User: What surface does this minibinder cover on its target, the capsule polysaccharide biosynthesis protein from Desulfamplus magnetovallimortis?

Target: MSELNNYCHKVLADSPAPHTLFLTEPIYAGQFAAFDNAVTMHQKILEAYAPKGGTIIIKSHPMNFSNEDEVLIEKLSSKYNVIKISSKFTRYPVELFKPLIDKCEVISWSYATLSLMYLYGKKVLHGASDSFFEKYLFHDRVTCFKNGNILITAPLKNLSTWNENGPLYLGSYPPSDKKRPKMKLQYHEL

Starting binder: SREYLFYLGALYRMFSTEVDHFDEFLDNTPDDDDAFEEVIDRFKDVLEDIRDAVEDVDDDDDDDDAREFKKFLLDEIDDTLEDLRDLRKRLRRR

Predicted structure:
Amino acid sequence: MSELNNYCHKVLADSPAPHTLFLTEPIYAGQFAAFDNAVTMHQKILEAYAPKGGTIIIKSHPMNFSNEDEVLIEKLSSKYNVIKISSKFTRYPVELFKPLIDKCEVISWSYATLSLMYLYGKKVLHGASDSFFEKYLFHDRVTCFKNGNILITAPLKNLSTWNENGPLYLGSYPPSDKKRPKMKLQYHEL
Amino acid sequence: SREYLFYLGALYRMFSTEVDHFDEFLDNTPDDDDAFEEVIDRFKDVLEDIRDAVEDVDDDDDDDDAREFKKFLLDEIDDTLEDLRDLRKRLRRR
Repeated sequence: MSELNNYCHKVLADSPAPHTLFLTEPIYAGQFAAFDNAVTMHQKILEAYAPKGGTIIIKSHPMNFSNEDEVLIEKLSSKYNVIKISSKFTRYPVELFKPLIDKCEVISWSYATLSLMYLYGKKVLHGASDSFFEKYLFHDRVTCFKNGNILITAPLKNLSTWNENGPLYLGSYPPSDKKRPKMKLQYHEL
Repeated sequence: SREYLFYLGALYRMFSTEVDHFDEFLDNTPDDDDAFEEVIDRFKDVLEDIRDAVEDVDDDDDDDDAREFKKFLLDEIDDTLEDLRDLRKRLRRR
């Protein structure tokens, strides 16, 4: 059994259920928003959707060289048990964290969300509308996140659940359903 | 359709980015070959599904830009599938 799998099982065993796996984005470090906005937008999504009194497991983006995640953890600690993934495993791709993927509710804005949906059929909560991103992100940086909303919502079973002002619940993307209805989609640049 | 083709292109680009992350990660740290191999196999399956969907998009003889993008996208997906085969070989040599 791998060292990563043993670590994941220990995190789950040593912390109270229910468990939420949250994949943070380097919003301040990536120059998408001011520091306070970067922290606040993550905090608001978690406080809205993570079960109170449970555990939030934070996997930081490997390129997040700021302390925005540490400040987020501090703000969440009064309401949640908060665990940050060990620095030993920070650079491990999330797709390898199978025991956490299996047991946790997953919240993410990243393209890793699409990997979990497509590779594993995982139901992932995105949580952020276009207007949510417009509220917190710099105007000239928001387009890539709005384009991400298009990609994440395109699994067609879940288009009717799109709420421009609220959370987005995503269904799994079953490999056997390869066809999609036509829709307007702008090819976005990353 | 043009819209669906562009969606498939954006989806492919997301997966090609994740494959690049795995390529970089394999060079640096991994000691869990079975988990890595499973993820590589699942990426391969998803990319093959995307390729099939791209191939199935009807050609519009009057839309040269879409036809050229379809061909470009099929070539790009094939290149990424080759990168996955190379990743698997590197993993097995370790």

Reply: It covers a largely hydrophobic surface running from target Y92, P93 and L96 across Y118 and L119 to L151 and A154, with charged R91 and E95 at one end. The binder's first two helices supply most contacts. All structures and binding changes here come from computation, not measurement.

User: With the starting design as the reference, what does E3I/Y7D do?

Reply: It brings a large predicted loss. In helix 1, binder Y7 rests against target L151, A154 and L185, while binder E3 has no stable partner. The variant cannot be placed reliably, plausibly because aspartate puts a charge against a hydrophobic patch.

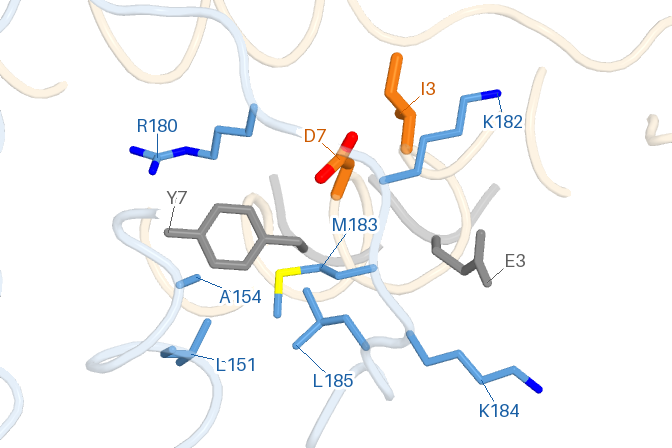
E3I/Y7D overlaid on the reference pose near target L151, A154 and L185, with old side chains gray, new ones orange and target residues blue. Here and below, any dashes link polar atoms that lie close in one sampled model; only those that persist from model to model count as bonds in the text.

User: And F15P/F69L?

Reply: This is predicted to be severely damaging, leaving no dependable pose. Binder F15 lies against target S115 and Y118, whereas F69 in helix 3 only grazes target Y187. Proline probably both removes the aromatic packing and distorts helix 1.

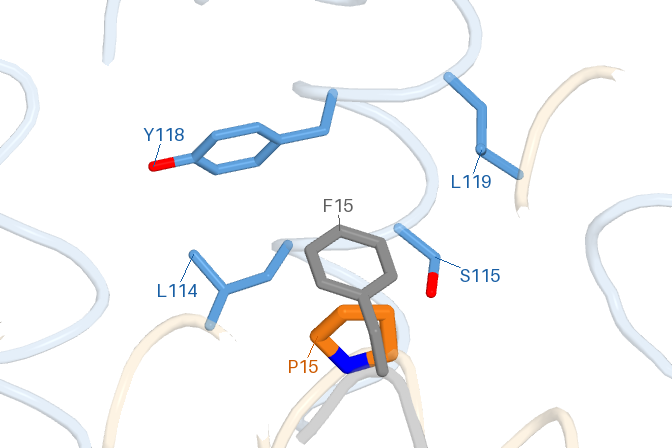
F15P overlaid on the reference pose beside target S115 and Y118.

User: What about E3Q/T29S/F36H/D49T?

Reply: The step is predicted to be neutral and is not kept. The binder shifts, settling H36 against target L96 and brushing target K178 and R180 with T49. Lost contacts with target S2, R91 and E95 may cancel any benefit.

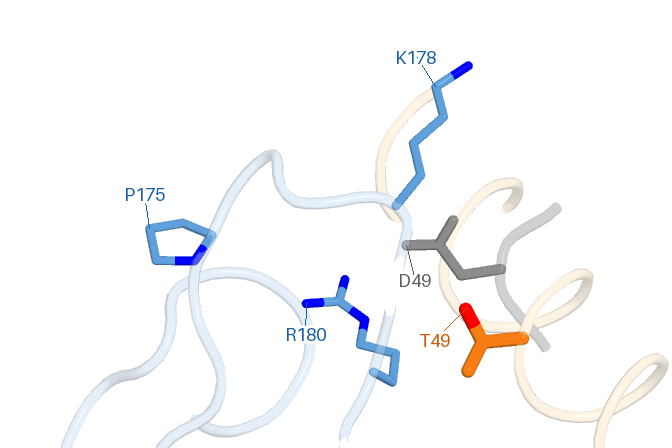
D49T near target P175, K178 and R180.

User: How does A10W/R13M fare?

Reply: The predicted effect is strongly negative, with no reliable pose. Binder A10 sits against target L151, where tryptophan may be too bulky. Binder R13 hydrogen-bonds to the backbone of target L190, which methionine's side chain cannot reproduce.

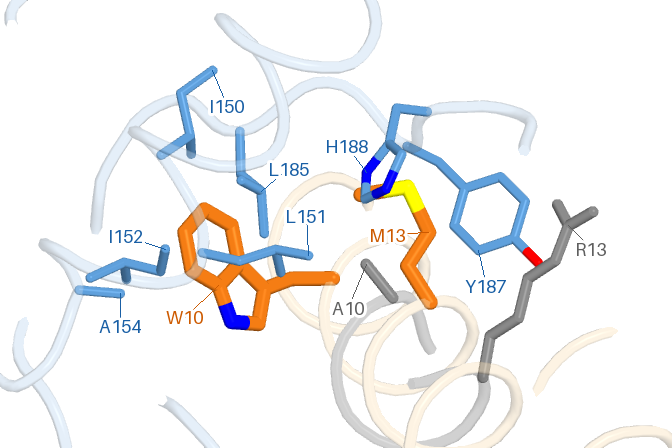
A10W/R13M overlaid on the reference pose near target L151 and Y187.

User: What follows from S1D/E3I/Y7W/F22W?

Reply: A large predicted loss, and an uncertain placement. Binder S1 and E3 lack steady contacts, but Y7 occupies the target's L151 patch and F22 meets target P93, E95 and L96. Either site may lack room for tryptophan.

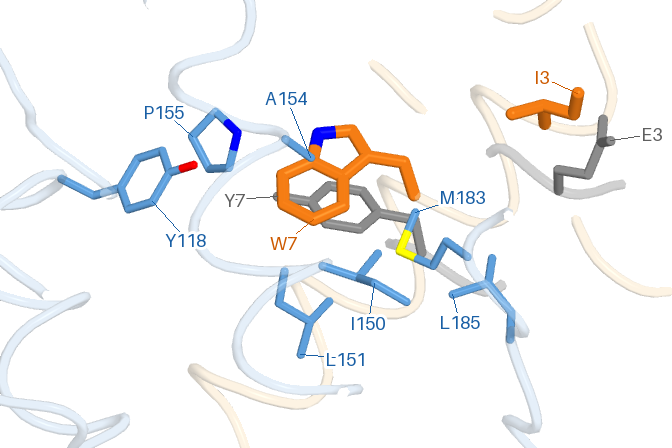
Y7W and E3I near target L151, A154 and L185.

User: And Y4K/D49Y?

Reply: These replacements are predicted to be tolerated, without improving the reference. Neither original residue engages the target steadily. Binder K4 merely skims target L185, as binder Y49 does target Y118, suggesting both positions are peripheral here.

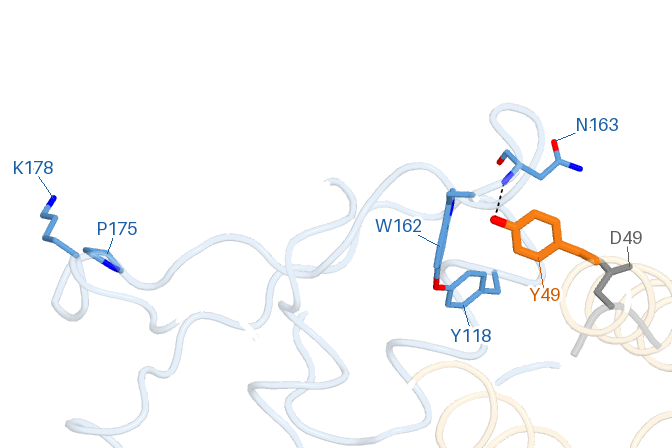
D49Y near target Y118 and P175.

User: What happens with Y7V/R13H?

Reply: It is predicted to be very harmful, and no trustworthy pose emerges. Valine may reach the target's L151 patch poorly, and histidine may be too short to bond with the backbone of target L190.

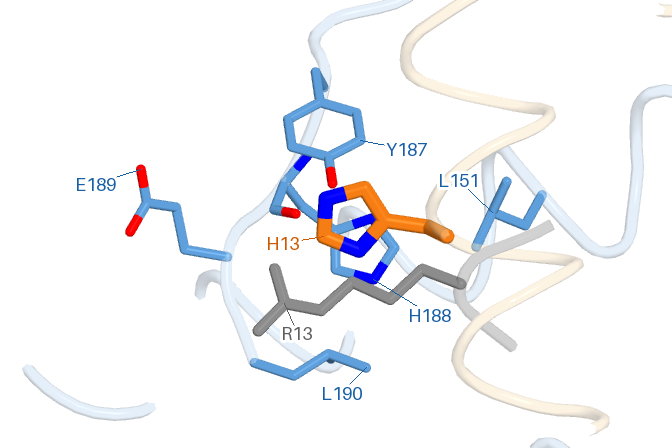
R13H overlaid on the reference pose near target Y187 and L190.

User: What about E24D/F25R?

Reply: This is predicted to be strongly deleterious, with the pose unresolved. Binder E24 forms a salt bridge with target R91, and binder F25 leans on target R91 and P93. Shortening the acid could strain the bridge, while the new arginine could repel target R91.

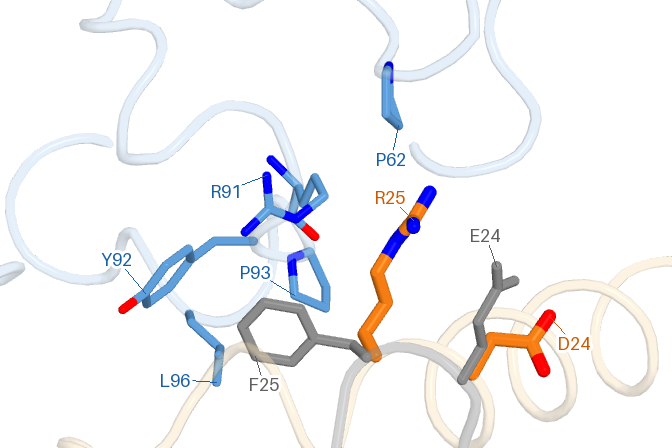
E24D/F25R beside target R91, Y92 and P93.

User: And E18R/R42I?

Reply: The predicted loss is large, and the binder has no reliable placement. Binder E18 sits near the like-charged target E95, so arginine looks reasonable there. Suspicion falls on helix 2, where binder R42 contacts target L119 and Y120 and gives the L119 backbone a hydrogen bond that isoleucine cannot.

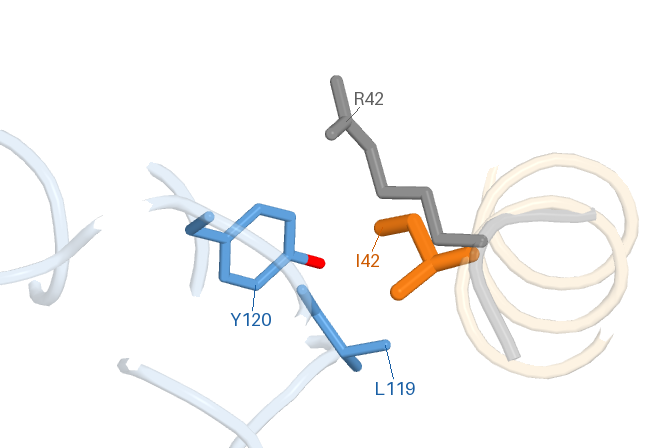
R42I overlaid on the reference pose beside target L119 and Y120.

User: How does F15D/R42K do?

Reply: It is predicted to be highly damaging, again without a credible pose. Aspartate replaces the ring against target S115 and Y118 with a charge that is probably costly to bury. Lysine keeps binder R42's charge but perhaps not its bonding geometry.

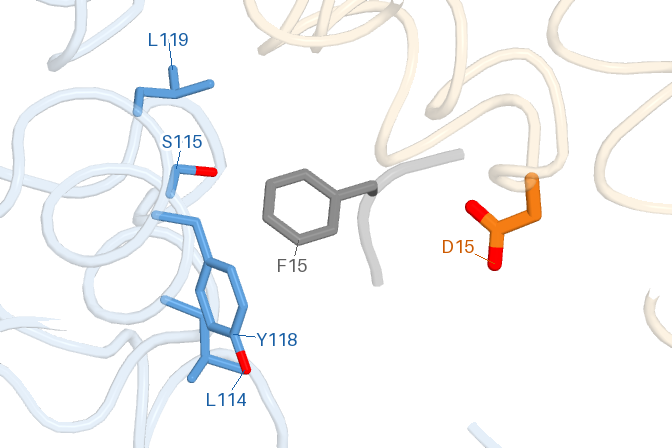
F15D overlaid on the reference pose near target S115, Y118 and L119.

User: What does R13Y/F15Y do?

Reply: Its predicted effect is sharply negative, and the pose is undetermined. Binder position 15 gains only a hydroxyl, which might fit poorly near target Y118. Losing binder R13's bond to target L190 could equally be responsible.

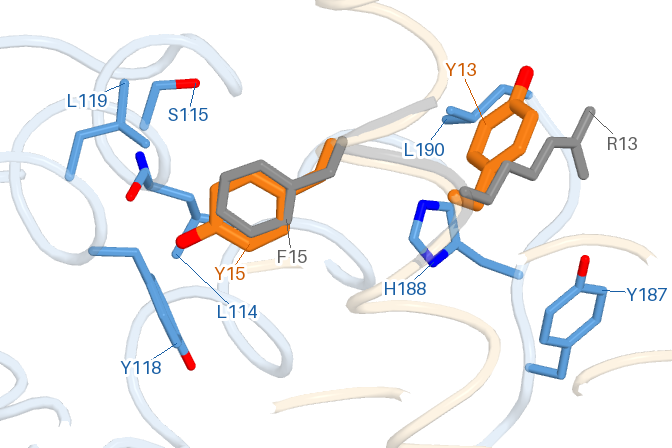
R13Y/F15Y overlaid on the reference pose near target Y118 and L190.

User: And E3D/Y7V/L11F/D32G?

Reply: This is predicted to be harmful, so the starting design remains the reference. In a shifted pose, binder V7 only grazes target A154, while binder F11 retains contact with target Y118. The hydrogen bond to target S2 passes from binder position 32 to D33, and binder F25 leaves target R91. Thinner packing may explain the loss.

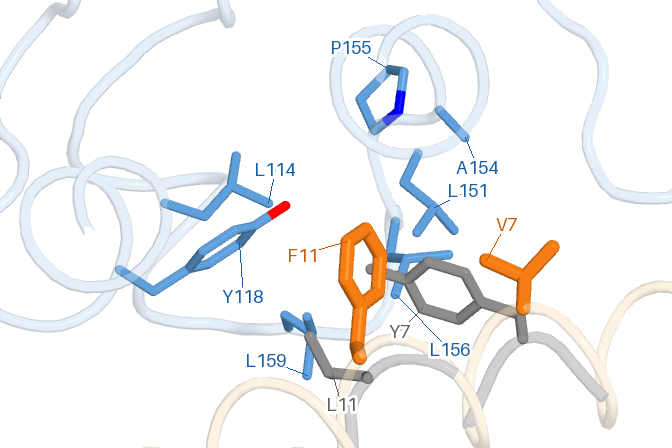
Y7V and L11F near target Y118, L151 and A154.

User: What about H21Y/D45N?

Reply: It is predicted to be beneficial and becomes the reference. Binder H21 has no steady partner, but tyrosine reaches target P62 and P93 and hydrogen-bonds to the backbone of target R91. Aromatic rings pack well on proline, which may explain the gain. However, binder N45 also brushes target R180, and the binder's loop trades contact with target S2 for a bond to target Y92.

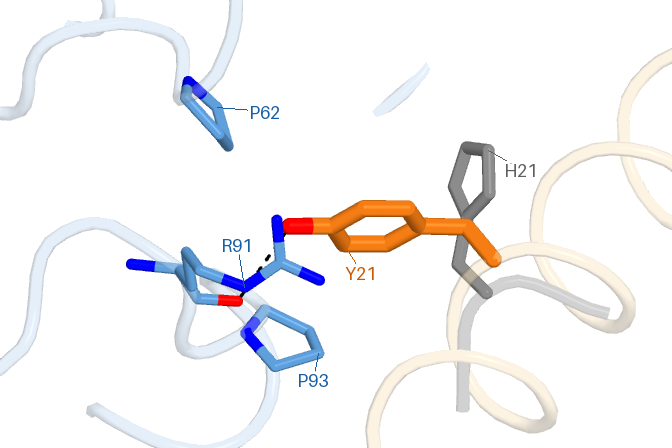
H21Y beside target P62, R91 and P93.

User: How does Y7L/T29Y compare?

Reply: It gives a predicted gain, and both replacements are carried forward. Binder L7 keeps contact with target A154, though not L151. In the binder's loop, Y29 lies against target Y92 and L96, where threonine only skims Y92. That added surface may help, and leucine, longer and more helix-friendly than valine, may suit position 7 better than valine does.

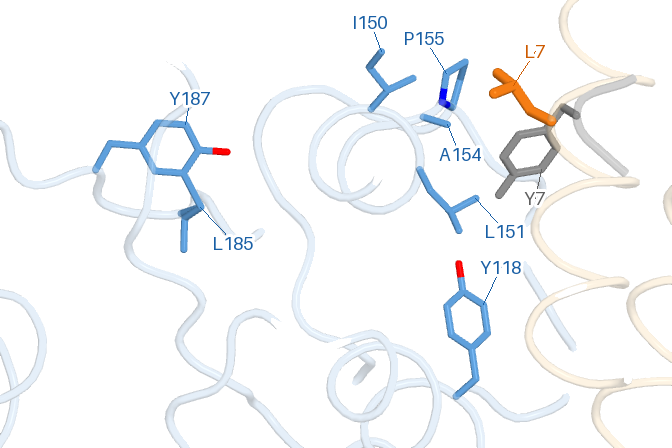
Y7L near target L151, A154 and L185.

User: And A10D/M14V/N28E/A66Q?

Reply: The step is predicted to be advantageous, and all four join the reference. Binder E28 turns a glancing contact with target R91 into packing and a salt bridge, a plausible but unisolated cause. Binder D10 still meets target L151, binder V14 still meets target Y111 and L114, and Q66 in helix 3 has no steady partner.

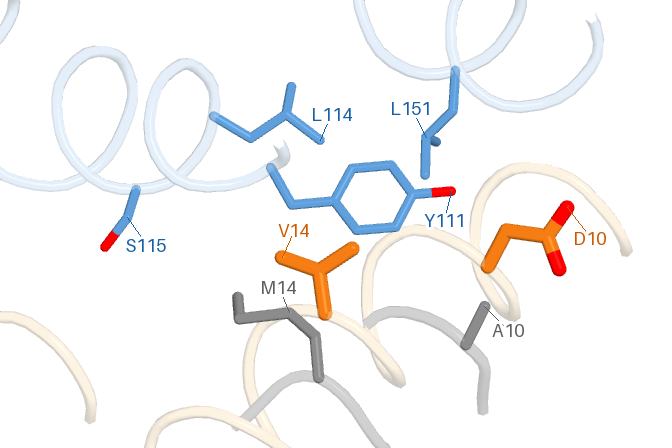
A10D and M14V near target Y111, L114 and L151.

User: What happens with F15M/D32E?

Reply: It is predicted to be strongly deleterious and is dropped. Binder M15 keeps target S115 and Y118 but exchanges L119 for L114. Binder E32 gains hydrogen bonds to target S2 and L4, while binder E28 and P30 lose packing against target R91 and Y92. These contacts hardly explain so large a loss, though phenylalanine's rigid ring may matter.

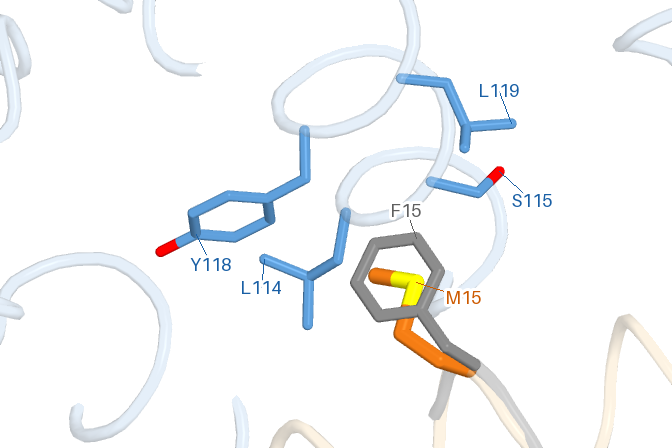
F15M among target L114, S115, Y118 and L119.

User: And E3Q/E18R?

Reply: It is predicted to be harmless but no improvement, so the reference stands. Binder R18 forms a salt bridge with target E95, perhaps offset by lost packing at binder L7 and P30. This points toward R42I as the problem in E18R/R42I, although the background differs.

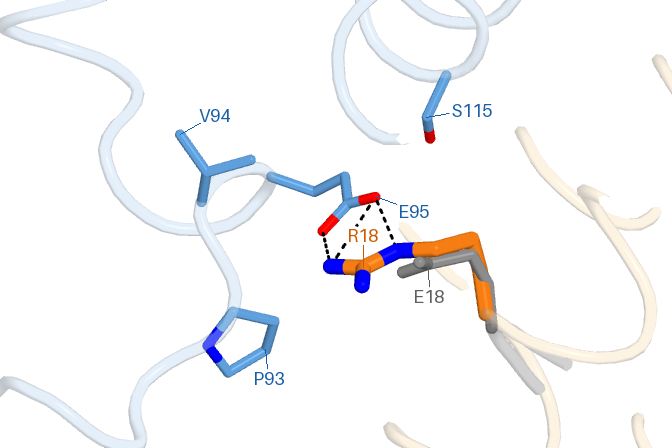
E18R near target P93 and E95.

User: Which design is best overall?

Reply: The one carrying Y7L/A10D/M14V/H21Y/N28E/T29Y/D45N/A66Q, with a large predicted gain over the start and a confidently modelled interface.

Final binder: SREYLFLLGDLYRVFSTEVDYFDEFLDEYPDDDDAFEEVIDRFKNVLEDIRDAVEDVDDDDDDDDQREFKKFLLDEIDDTLEDLRDLRKRLRRR

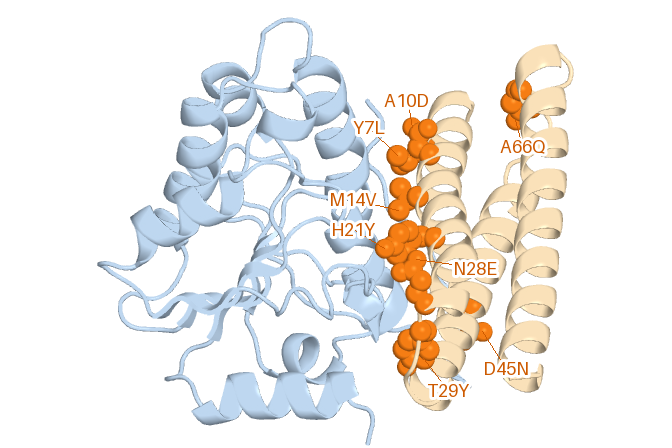
The final complex, with the target pale blue, the binder pale orange and side chains that differ from the start as orange spheres.

User: What does this target want from a binder?

Reply: The predictions favor a hydrophobic face on helix 1: binder L7 against target L151 and A154, binder L11 and F15 around target Y118, and binder V14 against target Y111 and L114. Further along, they favor aromatics at binder positions 21, 22 and 25 around target P93, and glutamate at binder position 28 beside target R91. In helix 2, they favor keeping binder R42 and F43 against target L119.

They disfavor variants that replace binder F15 or R42, put aspartate, valine or tryptophan at position 7, or put arginine at position 25. Variants replacing binder R13 also fare poorly, although it is not among the final design's main contacts. Because every step combines replacements, each preference remains an inference.